The target is acyl carrier protein from Lactobacillaceae: MADKNAIFDKVKEIVVDQSDVKAEDIKMDTNFKEELDLDSLDLFEIIDALEDEYDIEIDSDNDIATVQQLVDYVAGKVEE

The starting design is an 83-residue minibinder: SPVELNGAERRVLRRAIRRVRALARSGNPSKSPAMRRVLRLYFRLMRKLGRAVKGPRAKRRFKRAMREATRRIKRAMRERGLL

The predicted pose of the binder on its target:
């Protein structure tokens, strides 16, 4: 269940689907706001989509800035 | 209008959009429980309706309409210093 590569692929799918960002511009170390020009509403939508996909709750107080941080957080939640 | 939604679904979508716009005036969406709930409802409804849309042309039109609605929400939030 905690396949980080599968989670990474899902994150890319979601970002590409809701924005003009291209899949090749999304890497594990990519910063959502600083490198993809996404705002806090965009990040909220990405997180909500992952919560829906994996049936998890992502704490609103976490400090997620990069793709890696999001992937690691989701993997940890799915394993709980 | 290329999206085939029934009347109930259209009413739900319009109410969600109205509520998000109204709440954009009230504070930071990531920090407001009320705003979070409305935004969650909005995005969950948007995904559910998008999955129900049949055909690639209708899906593209639905996505375009939803991006435009979200753009209007962002504008309202920016006018209040929320983005």
């Amino acid at each position: 269940m905690a396949d980080k590569n599968a989670i990474f692929d899902k994150v890319k799918e979601i970002v590409v689907d809701q924005s003009d960002v291209k899949a090749e511009d999304i890497k594990m170390d990519t910063n959502f706001k600083e490198e993809l020009d996404l705002d806090s509403l965009d990040l909220f939508e990405i997180i909500d989509a992952l919560e829906d996909e994996y049936d998890i709750e992502i704490d609103s107080d976490n400090d997620i800035a990069t793709v890696q941080q999001l992937v690691d957080y989701v993997a940890g939640k799915v394993e709980e | 209008s290329p999206v085939e939604l029934n009347g109930a679904e259209r009413r739900v979508l319009r109410r969600a959009i109205r509520r998000v716009r109204a709440l954009a005036r009230s504070g930071n969406p990531s920090k407001s429980p009320a705003m979070r709930r409305v935004l969650r409802l909005y995005f969950r409804l948007m995904r559910k309706l998008g999955r129900a849309v049949k055909g690639p042309r209708a899906k593209r039109r639905f996505k375009r309409a939803m991006r435009e609605a979200t753009r209007r929400i962002k504008r309202a939030m920016r006018e209040r210093g929320l983005l």

The site on the target is a hydrophobic patch, L41 and F44, bordered by acidic residues including D17, D20, D39, D42, D48 and D52. The binder meets it with helices 2 and 3. Nothing here is measured: every structure and outcome is a model's prediction.

## Design 1: R44Y

Binder R44, on helix 2, forms salt bridges with target D48 and D52. Changing it to tyrosine is predicted to weaken binding greatly. The model can no longer place the binder reliably, probably because a neutral ring cannot pair with the two carboxylates.

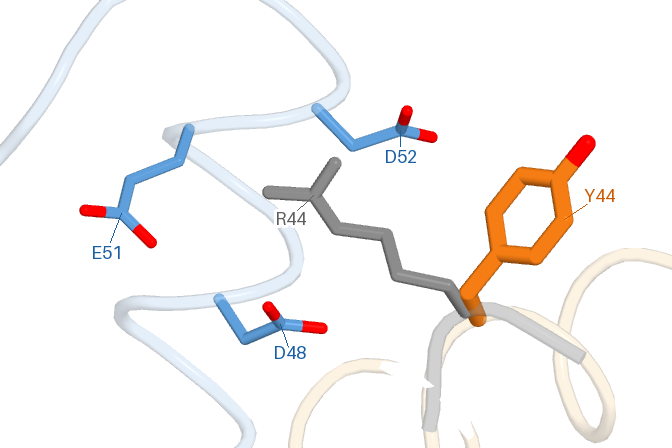
R44Y beside target D48, E51 and D52, with the old side chain gray, the new one orange and target residues blue. Throughout, dashed lines are the polar contacts of just the one model drawn; the text follows the consensus of the predictions, so the two can differ.

## Design 2: K63H

Histidine replaces binder K63, which pairs with target D17 from helix 3. The predicted effect is negative. Shorter and mostly uncharged, H63 only grazes D17, and binder R67 loses its hydrogen bond to the backbone of target S19; both losses may contribute.

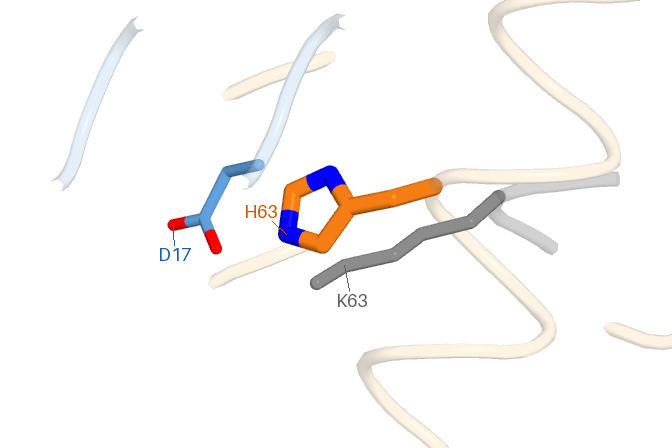
K63H with target D17.

## Design 3: S30F

Binder S30, a loop residue without a stable target contact, becomes phenylalanine. The change is expected to enhance affinity and is kept in the working design, the best so far and the baseline for comparison. F30 rests against target S40, L41 and F44, likely burying more of the hydrophobic patch.

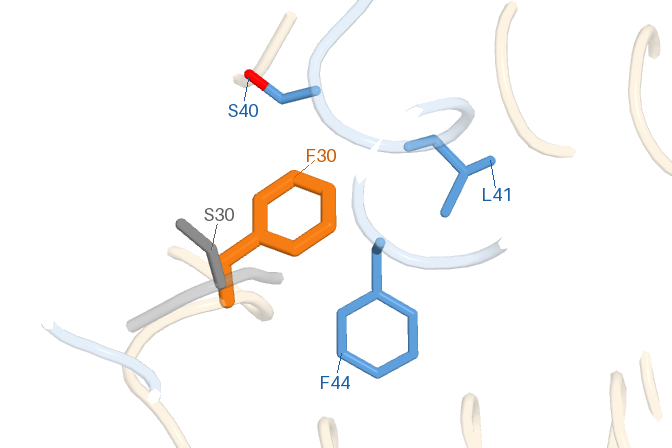
S30F with target S40, L41 and F44.

## Design 4: R80E

This change reverses the charge of binder R80, on helix 3, which has no regular partner on the target. It is predicted to improve binding and is carried forward. E80 has no partner either. Elsewhere, binder K63 trades its salt bridge with target D17 for a hydrogen bond to the V16 backbone, while binder R78 and L83 lose contact with target D39. These shifts do not readily explain the gain.

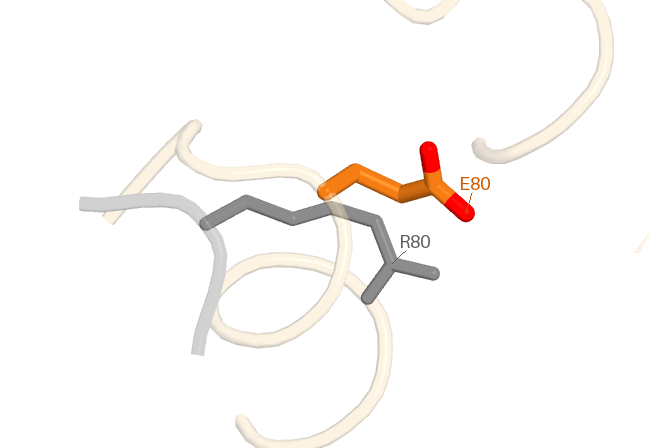
R80E, with no target residue near enough to draw.

## Design 5: R40K

Binder R40, on helix 2, only brushes target F44 and D48 in the working design. Lysine leaves predicted binding about the same, so arginine stays. K40 lies against F44 and forms salt bridges with target D48 and E51, and binder I73 meets target L41. Extra contacts need not make a better design.

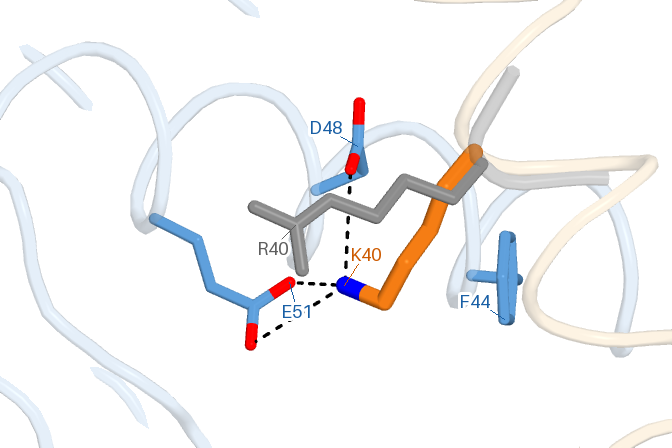
R40K with target F44, D48 and E51.

## Design 6: F30W

Tryptophan enlarges the ring of binder F30, which covers target S40, L41 and F44. The predicted effect is neutral, and F30 is retained. W30 keeps S40 and L41 but not F44; its broader surface may make up the difference.

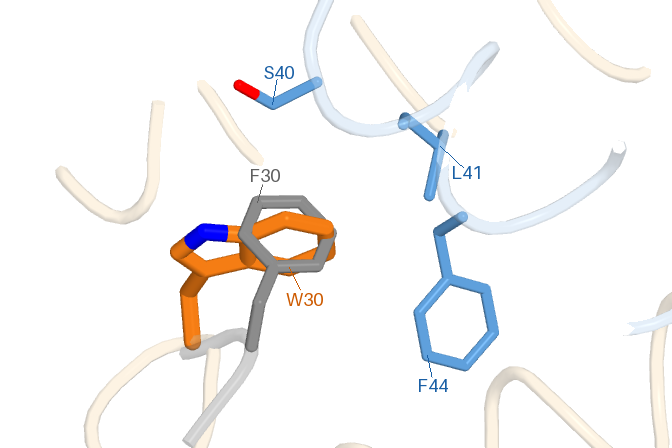
F30W with target S40, L41 and F44, the old binder overlaid on the new pose.

## Design 7: F30L

The same binder ring, against target S40, L41 and F44, becomes leucine. By the model, this design is much less likely to bind. L30 misses F44, binder R44 loses its salt bridge to target D52, and binder K63 its hydrogen bond to target V16. Since tryptophan also misses F44, the likelier cause is leucine's smaller, nonaromatic surface.

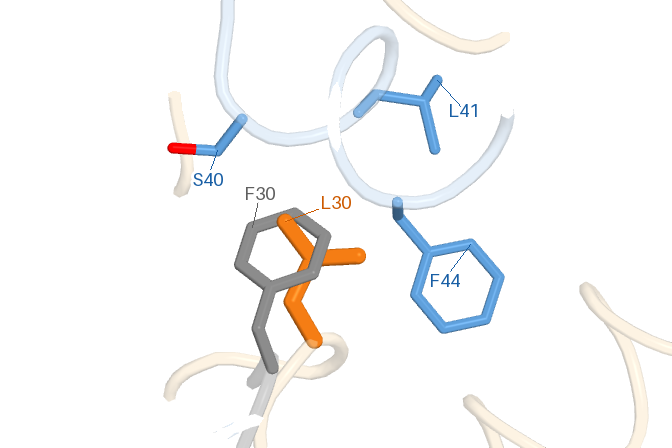
F30L with target S40, L41 and F44.

## Design 8: R36Y

Tyrosine replaces binder R36, which leans on target F44 and S60 from helix 2. Expected affinity hardly moves, and the change is not kept. Y36 touches the same pair, suggesting that this position supplies surface more than charge. Binder K63 switches from target V16 back to D17.

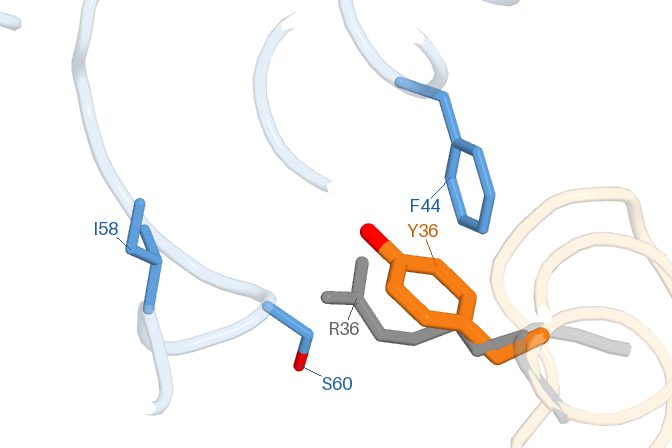
R36Y with target F44, I58 and S60.

## Design 9: R15N

Binder R15, on helix 1, makes no lasting contact with the target. Asparagine here is predicted to strengthen binding and joins the working design. N15 also stays off the target, so the contacts leave this gain unexplained.

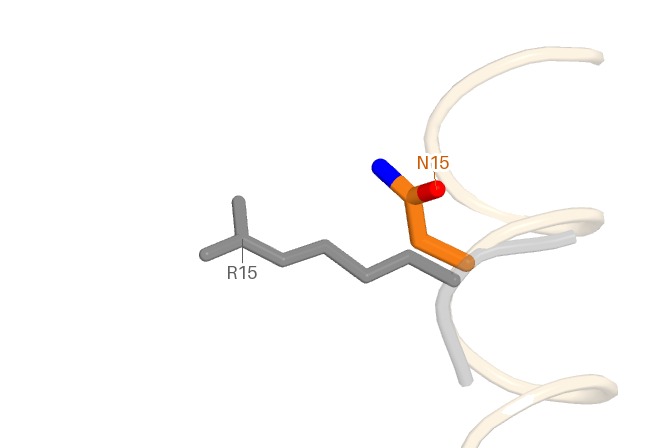
R15N, with no target residue within drawing range.

## Design 10: R44L

Leucine takes the place of binder R44, the partner of target D48 and D52. The predicted effect is strongly negative. L44 holds no contact, and although binder R40 settles against target F44 and binder R47 shifts its packing from target A49 to D52, neither compensates. As with tyrosine, the missing charge is the probable cause.

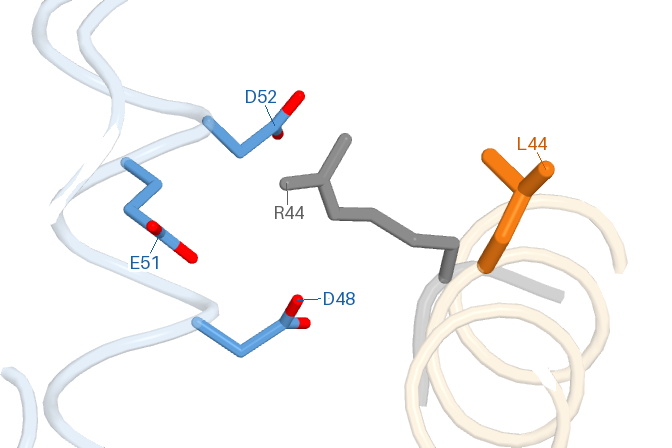
R44L with target D48, E51 and D52.

## Design 11: I73L

Binder I73, on helix 3, just reaches target L41. With leucine, the design is about as likely to bind, by the model, so I73 remains. L73 sits more snugly against L41, but apparently either hydrophobic shape serves.

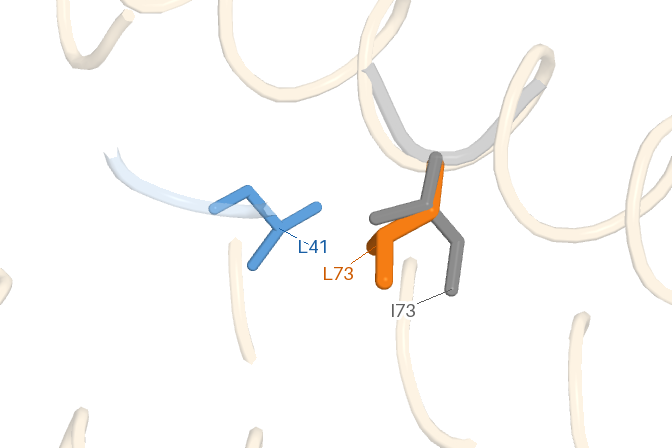
I73L with target L41.

## Design 12: R47L

Binder R47, on helix 2, forms salt bridges with target D48 and D52 and touches A49. Leucine is expected to reduce affinity sharply. The model finds no dependable arrangement for the complex, which suggests that these aspartates need both binder arginines, R44 and R47.

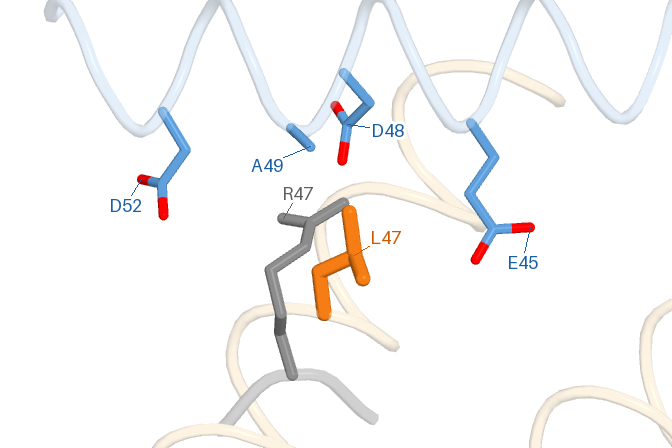
R47L with target E45, D48, A49 and D52.

## Design 13: R40Y

Binder R40, which now pairs with target D48, becomes tyrosine. This is predicted to impair binding severely. Y40 lies against target F44 and D48, but its salt bridge is gone, as is the one between binder R44 and target D52. Because lysine is tolerated here, positive charge seems to be what counts.

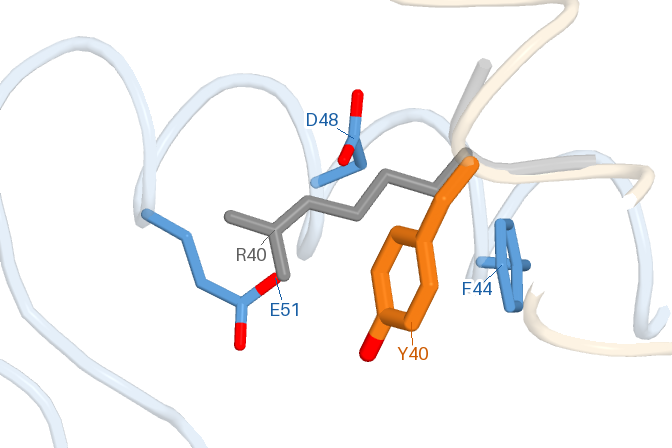
R40Y with target F44, D48 and E51.

## Design 14: K74I

From helix 3, binder K74 runs along target D39 and L41 and forms salt bridges with D39 and D42. Isoleucine makes the design far less likely to bind, by the model. The binder's placement becomes uncertain, plausibly because isoleucine offers hydrocarbon for L41 but nothing for the aspartates.

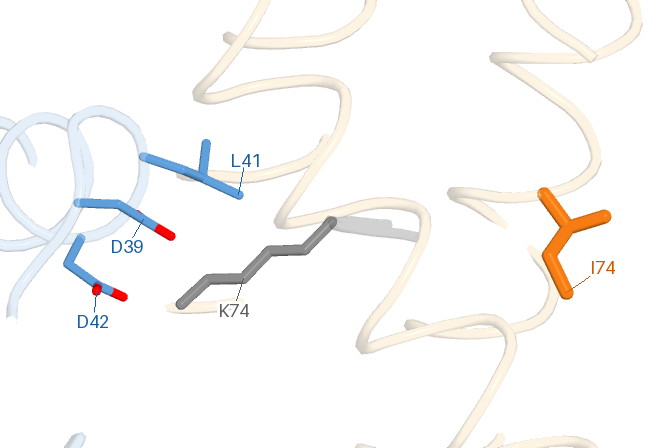
K74I with target D39, L41 and D42, the variant overlaid on the earlier design's pose.

## Design 15: R78A

Binder R78, on helix 3, pairs with target D39 in the working design. Trimming it to alanine is predicted to weaken binding. A78 keeps no hold on the target, and binder M77 slips off target L41, so the salt bridge may help seat this end of the helix.

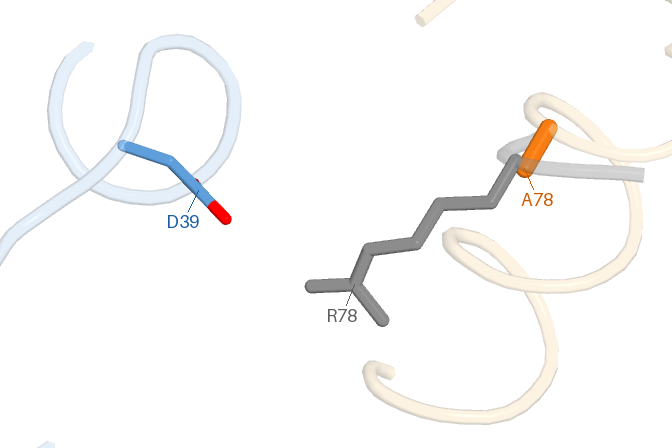
R78A with target D39.

## Design 16: F30D

Aspartate replaces binder F30 and the ring it lays on target S40, L41 and F44. A large drop in affinity is expected. D30 makes no stable contact, and binder M77 loses target L41. A small, charged side chain probably suits neither the hydrophobic patch nor its acidic border.

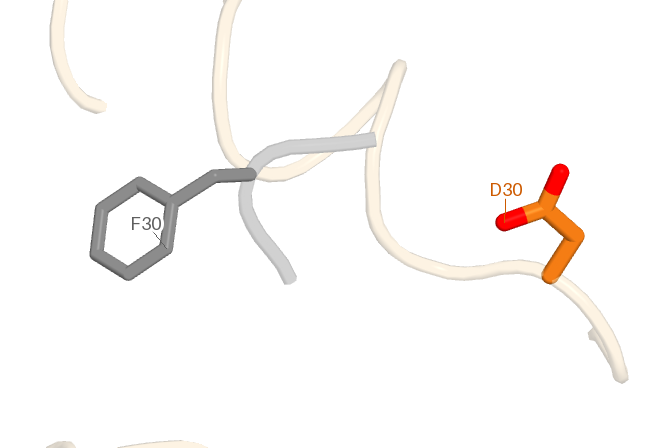
F30D, the old binder overlaid on the new pose, with no target residue near enough to draw.

## The final design

The best design overall carries S30F, R80E and R15N and is, by the model, far more likely to bind than the start, with a confidently predicted interface.

Its sequence is: SPVELNGAERRVLRNAIRRVRALARSGNPFKSPAMRRVLRLYFRLMRKLGRAVKGPRAKRRFKRAMREATRRIKRAMREEGLL

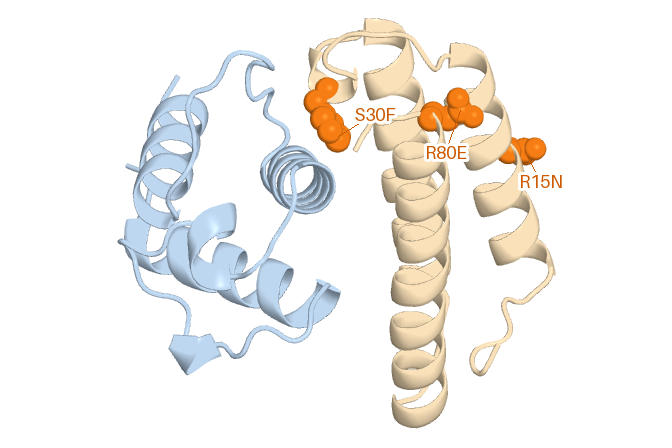
The whole final complex, with the target pale blue, the binder pale orange and the side chains that differ from the start as orange spheres.

The predictions favor a binder that covers target L41 and F44 with hydrophobic side chains and meets the surrounding acids with positive ones. The cover comes from an aromatic residue at binder position 30, together with L39, F43 and M77, which are not varied here. The main charged anchors are binder R44 and R47 facing target D48 and D52, arginine or lysine at binder position 40, and binder K74 facing target D39 and D42. Binder K63 and R78 lend support at the edges, while positions 36 and 73 tolerate tyrosine and leucine, respectively. Off the interface, the predictions prefer binder N15 and E80 to arginines. What they disfavor most is leucine or aspartate in place of the ring at position 30, and trading a charged anchor for a hydrophobic or aromatic side chain.